The starting design is an antibody Fv modelled against a mannosyl-glycoprotein endo-beta-N-acetylglucosamidase-like domain-containing protein from Chitinophagaceae, where it sits across a helical surface and holds the target's C-terminal tail. All structures and binding effects here are computed, not measured.

Target: MIQVIKRKLPALLFSLFLSAAVQAQKVVKKFIKKYEHIAVENMQKHNIPASIILGVSIVESAAGESAIAKALRNFFGVKGKNSSSMEKLGYKSAYREFESAEASFEHFCQMLKRKKFYVKLKASPDYKQWLKSMNAASYAEAKEKWVADITRAIDKYELYKYDQPMQASF

Starting design: VH: EVQLVQSGAEVKKPGSSVKVSCKASGGTFSKSRISWVRQAPGQGLEWMGGINVITGTTNYAQKFQGRVTITADESTSTAYMELSSLRSEDTAVYYCARRHFITSYPVIWGQGTLVTVSS VL: NFMLTQPHSVSESPGKTVTISCTRSSGSIRRNFVYWYQQRPGSAPTTVIYRDNKRPSGVPDRFSGSIDSSSNSASLTISGLKTEDEADYYCQSGQSSSGIAVFGGGTKLTVL

The two are predicted to dock like this:
Amino acid sequence: MIQVIKRKLPALLFSLFLSAAVQAQKVVKKFIKKYEHIAVENMQKHNIPASIILGVSIVESAAGESAIAKALRNFFGVKGKNSSSMEKLGYKSAYREFESAEASFEHFCQMLKRKKFYVKLKASPDYKQWLKSMNAASYAEAKEKWVADITRAIDKYELYKYDQPMQASF
Amino acid sequence: EVQLVQSGAEVKKPGSSVKVSCKASGGTFSKSRISWVRQAPGQGLEWMGGINVITGTTNYAQKFQGRVTITADESTSTAYMELSSLRSEDTAVYYCARRHFITSYPVIWGQGTLVTVSS
Amino acid sequence: NFMLTQPHSVSESPGKTVTISCTRSSGSIRRNFVYWYQQRPGSAPTTVIYRDNKRPSGVPDRFSGSIDSSSNSASLTISGLKTEDEADYYCQSGQSSSGIAVFGGGTKLTVL
């Protein structure tokens, strides 16, 4: 009885480790399915690649699982006014509260449209150039990691395929 | 269920123009692209161009640049393709096709419009 | 610009499996979604595969699509062939940087 228990323990540890990796991918795929239509609509409306919109929101919101995304509907890590962070989170937050996910996605696109680099990049599907330009505009302290994480998400989940309709093709 | 219904067959003389209509029914027109594809007798499918219904942005195949004009009227859920300076080699069946902005929706095809160019 | 090359014709007996290839001449086949259209004689095309490997409602599961990065090609596979599958089949893809769309030359499937 004791030796049977010993033999099963290593298999349980490996199974839990593999299960966590599979679960993380399921969470991201569920987020993409839920929000791909918002990202593509904003791409068509604002001339920003859907891959950028999805990729940044995945990283900034932990694919929608962050407390800030759940409580404040803030998918892009945007700082600003909120009135309910103490009630919803148990602490005061610097993050802006949005009426909806749609409002958060729209605000991100409007924020990019006000940037100098937007004029040069609008309607371009080159997500690497978009990330380079956003990084040069000083979004975060760990600039290299931020770009790397978003690039990895875009490449792993092939988000660049959603950019295909950005130009008026079939 | 979206259906695309095209205008009827036309017989045209060389040098004239044709305007084919494509009306969407039973679904959303505005969040879509409408493309035009032609097929000459015994030949394959040839993309001519398309339009983003929301923005009005068009893109044309180089072969047709300057001869084709694609428009959309959101209020009537109708797209139009006009081909000018017609020649006998423009004799073909002209199809419209819709791709919804949500990529999980399949492409929907119209029934086709035969345009015959003869003297 | 790029081309999509398909075999001109393929044939196979009812109940068997056929595969129709679609090879992209430049740029990666994985960069853009691939679509497949069926056209029966005298009829408009209909979509049988979208987004590389998805079937619209009403398309039998014996139709499948796949991508092969090593040969830079897409494939349409039809198993359990029926006489009603006799048609022309077109692949289609695009190029986001130029906004163009390209159809393959088409493949005539004969079911003998």

Binder residues are marked HC (heavy chain) or LC (light chain) and numbered sequentially along each chain. Target F170 lies between the chains, in a pocket lined by HC S35, V37, W47, A97, R99, V107 and W109 and LC Y37, Q92, A101 and F103. The HC loops meet target H37, E41 and Q44, while the LC loops cover the stretch from target E158 to Q164. This design is the first incumbent, and each round mutates the incumbent of the moment.

Round 1 makes LC S96E, a predicted loss of affinity. The CDR-L3 serine rests against target P125, and the glutamate variant cannot be placed reliably. A longer, charged side chain may suit that nonpolar ring poorly.

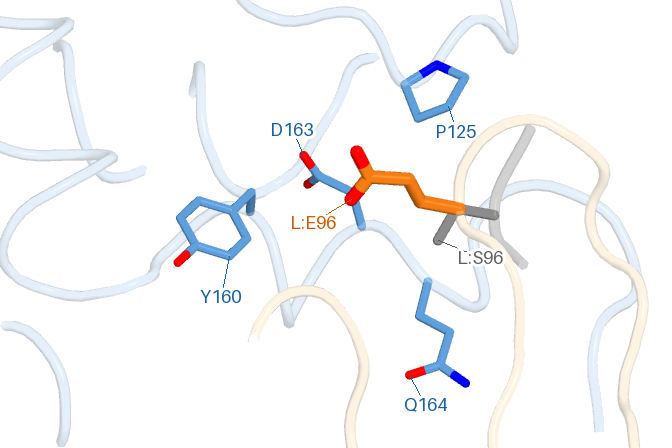
LC S96E near target P125, Y160, D163 and Q164, with the old side chain gray, the new one orange and target residues blue. Throughout, dashed lines are the polar contacts of just the one model drawn; some don't hold up in repeat predictions, and the text doesn't count them.

In round 2, LC R31F is expected to reduce affinity. The CDR-L1 arginine lies against target Y160. Phenylalanine could in principle stack there, but its modelled position is uncertain, and a rigid ring may fit less easily than a flexible, polar chain.

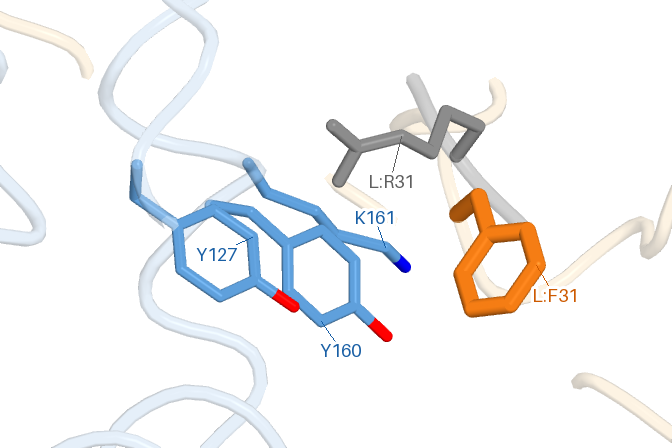
LC R31F with target Y127, Y160 and K161.

Round 3, LC A101M, brings a large predicted loss. The CDR-L3 alanine lines the pocket for target F170, and no dependable binding arrangement emerges with methionine. The longer side chain probably takes space the ring needs.

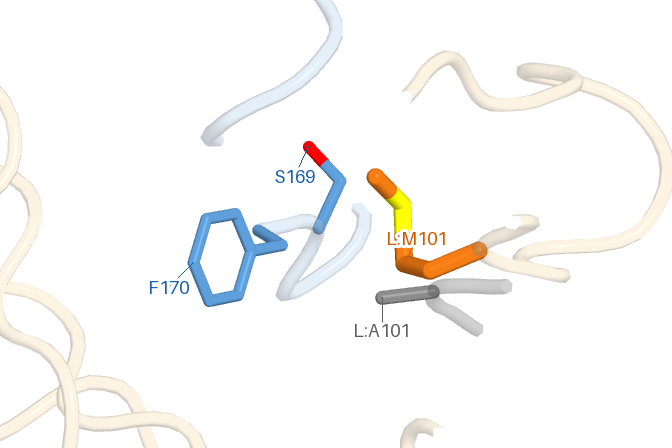
LC A101M beside target S169 and F170.

HC A97M, in round 4, is expected to lower affinity. This alanine touches target F170 from the base of CDR-H3. The variant's docking is unresolved, so crowding of the pocket is again an inference.

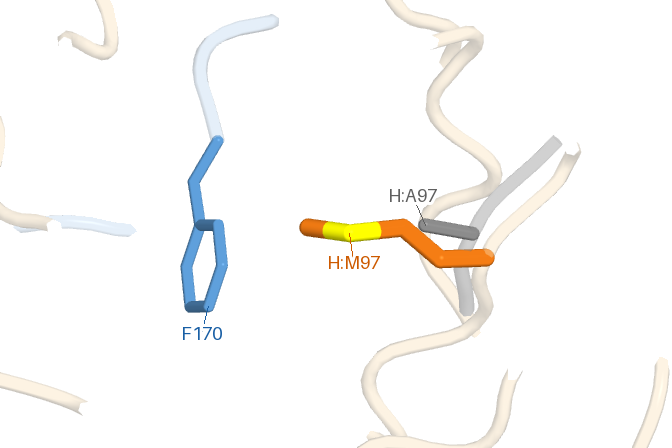
HC A97M beside target F170.

Round 5 tries LC N32V, and predicted affinity barely moves. Both side chains lean on target Q164, suggesting that the amide is dispensable. Elsewhere, LC R51 gains a salt bridge to target E36, and backbone-mediated hydrogen bonds link HC R33 to target Q167 and LC R30 to target K161, without net benefit. The mutation is not kept.

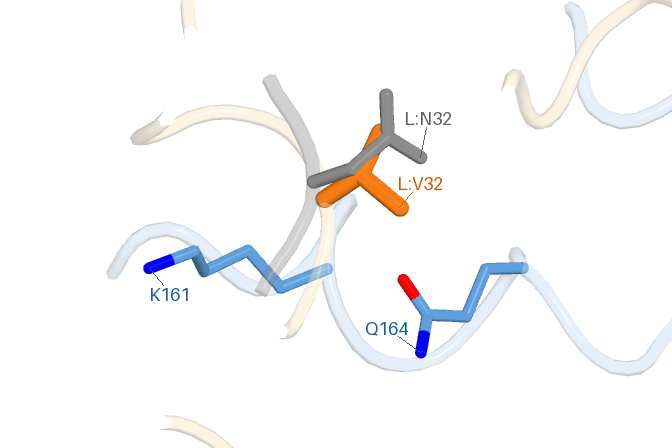
LC N32V with target K161 and Q164.

For LC D52P in round 6, the prediction is a loss. The CDR-L2 aspartate forms a salt bridge with target K161. The variant has no trustworthy pose, but proline cannot supply that charge and may also distort the loop.

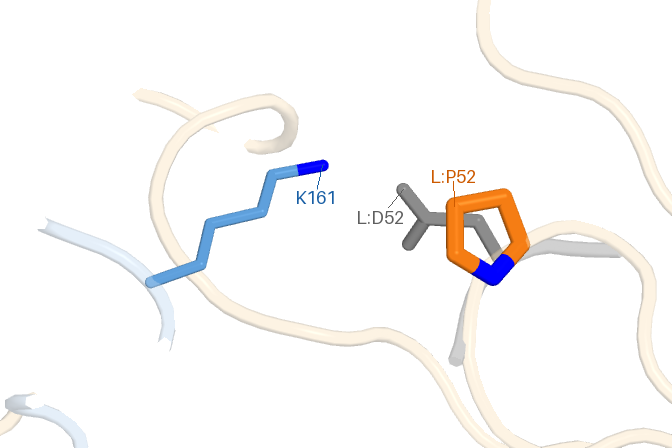
LC D52P, laid onto the earlier design's pose, with target K161.

Round 8 makes LC F33W, which is expected to enhance affinity greatly. Phenylalanine contacts target K161, whereas tryptophan spans both K161 and Y162, and its backbone hydrogen-bonds to target Q164. The broader indole plausibly covers more of the surface formed by the lysine stem and tyrosine ring. Farther away, HC R33 reaches target A168, HC T103 meets target V40, and LC R51 pairs with target E36. That salt bridge also appears in round 5, so it seems unlikely to explain the gain alone. This variant becomes the incumbent.

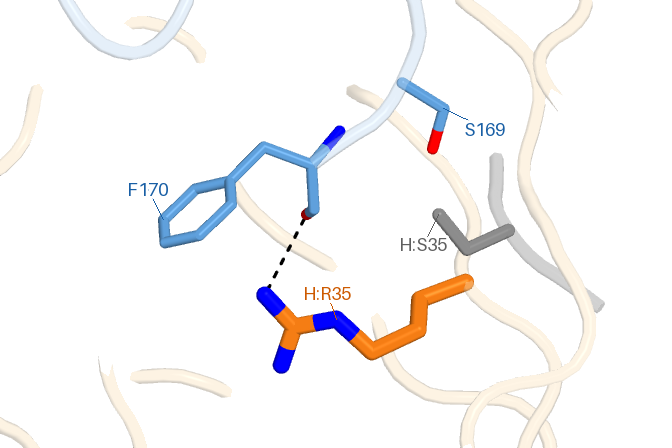
Round 7



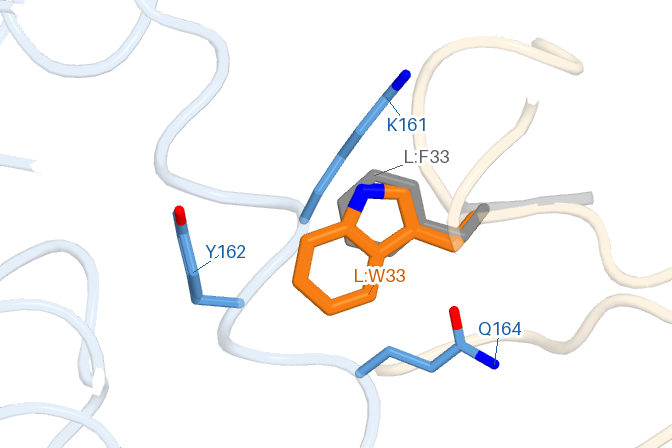
LC F33W with target K161, Y162 and Q164, preceded by HC S35R with target S169 and F170.

Round 7, made on the starting design just before that change, tries HC S35R and gives a predicted loss. The small CDR-H1 serine borders target F170, and the arginine variant has no reliable placement. Bulk and charge are probably both unwelcome in this largely nonpolar pocket, and serine is retained.

In round 9, HC H100N leaves predicted affinity level with the LC F33W incumbent. Neither CDR-H3 residue holds a lasting contact with the target, and histidine stays.

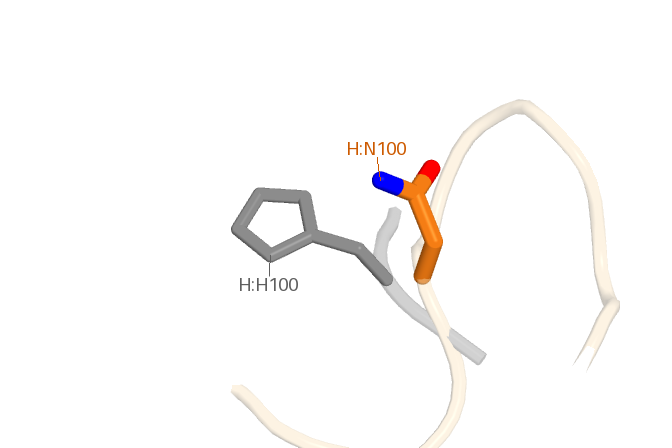
HC H100N, with no target residue close enough to draw.

Round 10, HC F101V, gives a predicted gain. Valine keeps the contact with target Q44, while neighbouring HC I102 now reaches target V40 and E41, and HC R33 settles against target S169. HC K31 gives up its packing against target E41, as does HC T103 against target V40. A compact nonpolar side chain may let CDR-H3 seat better along the helix. The mutation joins LC F33W in the incumbent.

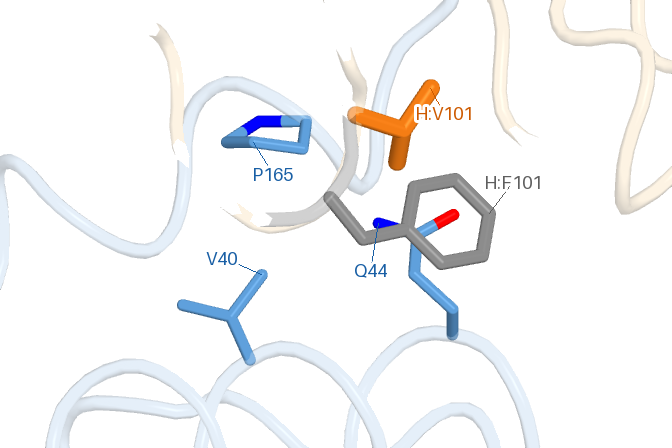
HC F101V with target V40, Q44 and P165.

LC K54E, in round 11, makes no clear difference to predicted affinity and is set aside. Lysine has no steady partner, while glutamate forms a salt bridge with target K33. The pairing may only repay the cost of shedding water.

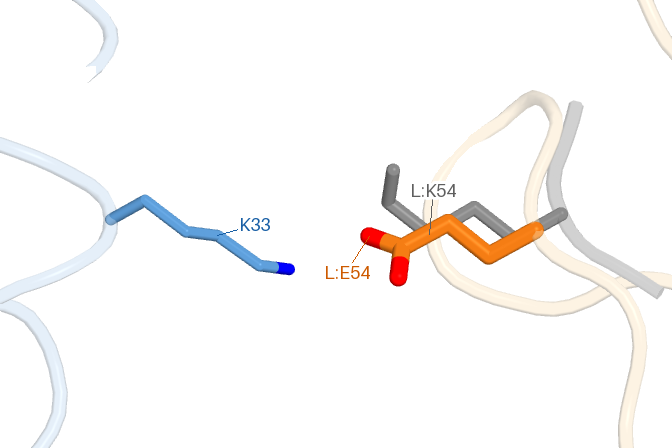
LC K54E with target K33.

Round 12 makes HC S35M, which is expected to reduce affinity sharply. Methionine touches target F170 as serine does, but HC V37 loses that ring. HC R33 stops packing against target A168 and S169 and hydrogen-bonds to target Q44, while HC V101 picks up target V40. As with arginine here, added bulk probably unseats the tail.

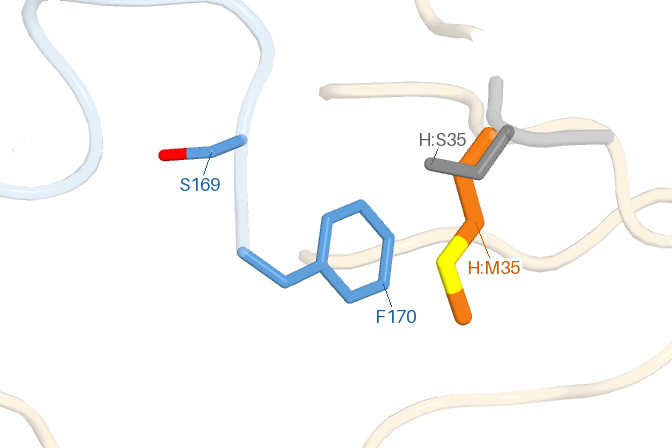
HC S35M beside target S169 and F170.

With LC W33H in round 13 comes a large predicted loss. Histidine keeps target K161 and makes a backbone hydrogen bond to target Q164, but lacks tryptophan's contact with target Y162. The smaller, more polar ring apparently cannot span the patch.

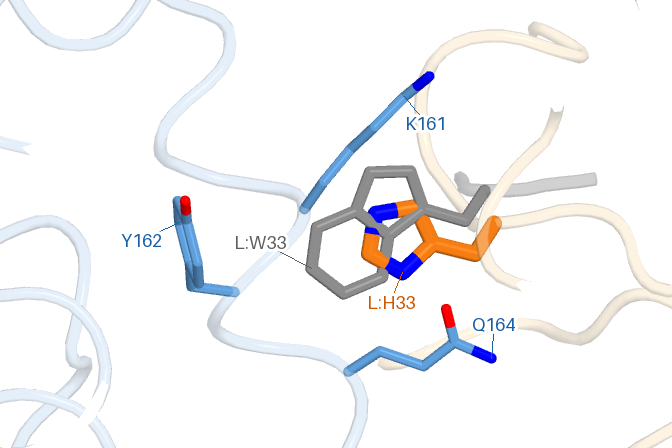
LC W33H with target K161, Y162 and Q164.

Round 14 tries LC R31Q, with no appreciable predicted change. Arginine's contact with target Y160 gives way to a glancing touch on Y160 and K161. Together with round 2, this suggests that flexibility or polarity matters more here than charge. Arginine remains.

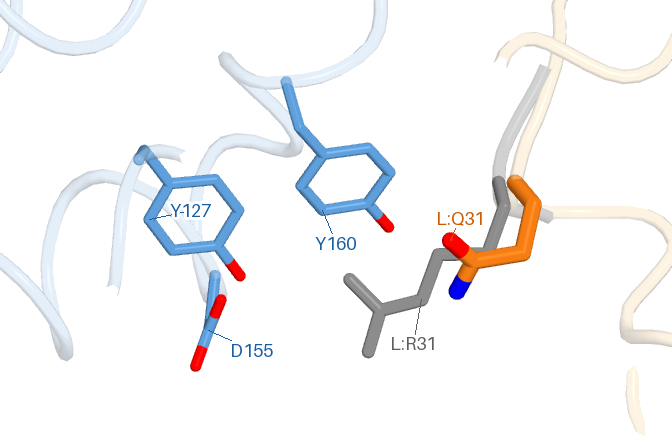
LC R31Q with target Y127, D155 and Y160.

In round 15, HC V101D is expected to weaken binding. Aspartate trades valine's packing against target Q44 for a hydrogen bond to target H37. Although HC T103 gains target E36, HC N52 loses its hydrogen bond to target Q44, HC I102 leaves target H37, and HC R33 leaves target A168. The charged group seems to disturb a fit that valine supports.

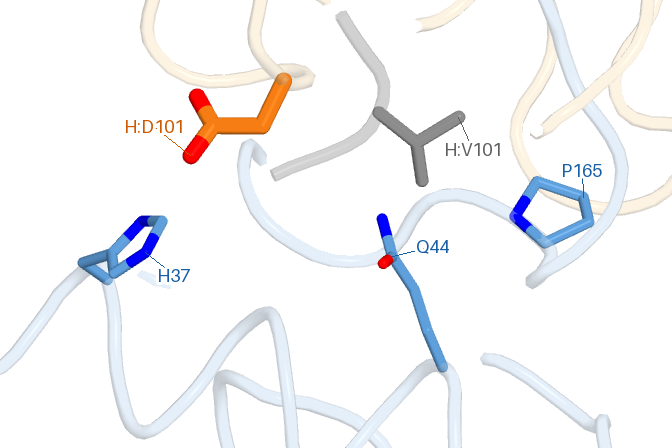
HC V101D with target H37, Q44 and P165.

Round 16, LC R30K, is predicted to be neutral, and the incumbent stands. Lysine preserves the salt bridge to target E158 but not the backbone hydrogen bond to target K161, so either basic residue appears adequate.

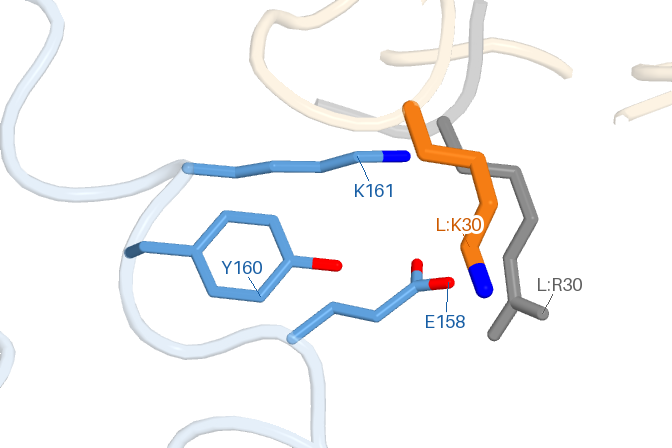
LC R30K with target E158, Y160 and K161.

Round 17 makes LC W33Y, a large predicted loss. Tyrosine lies against target K161 and hydrogen-bonds through its backbone to target Q164, but misses target Y162. HC R99 also loses its hydrogen bond to the backbone of target F170. As with phenylalanine and histidine, a single ring seems unable to replace the indole.

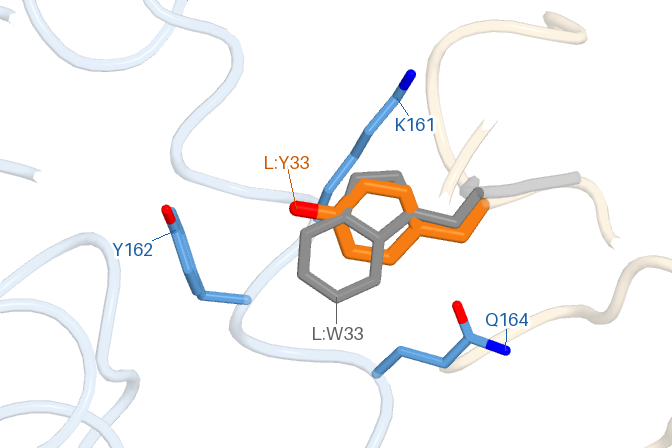
LC W33Y with target K161, Y162 and Q164.

The best design of the series carries LC F33W and HC F101V. Its interface is modelled with confidence, and its predicted affinity is far better than the start's.

Final design: VH: EVQLVQSGAEVKKPGSSVKVSCKASGGTFSKSRISWVRQAPGQGLEWMGGINVITGTTNYAQKFQGRVTITADESTSTAYMELSSLRSEDTAVYYCARRHVITSYPVIWGQGTLVTVSS VL: NFMLTQPHSVSESPGKTVTISCTRSSGSIRRNWVYWYQQRPGSAPTTVIYRDNKRPSGVPDRFSGSIDSSSNSASLTISGLKTEDEADYYCQSGQSSSGIAVFGGGTKLTVL

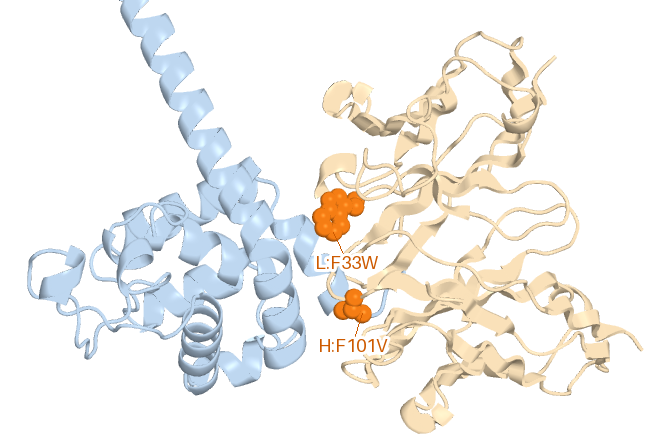
The final complex, with the target pale blue, the binder pale orange, and LC W33 and HC V101 as orange spheres.

The predictions favor a binder that leaves room for target F170 between its chains, with small side chains at HC 35, HC 97 and LC 101 inside a largely hydrophobic lining. They favor tryptophan at LC 33 to span target K161 and Y162, and compact, nonpolar valine at HC 101 against target Q44, with HC I102 along target H37, V40 and E41. Around these sit aspartate at LC 52 for target K161, a basic residue at LC 30 for target E158, and a flexible polar residue at LC 31. They disfavor bulk in the pocket, single rings at LC 33, phenylalanine at LC 31, proline at LC 52, and the acidic residues tried at HC 101 and LC 96. An extra peripheral salt bridge alone brings no clear predicted gain.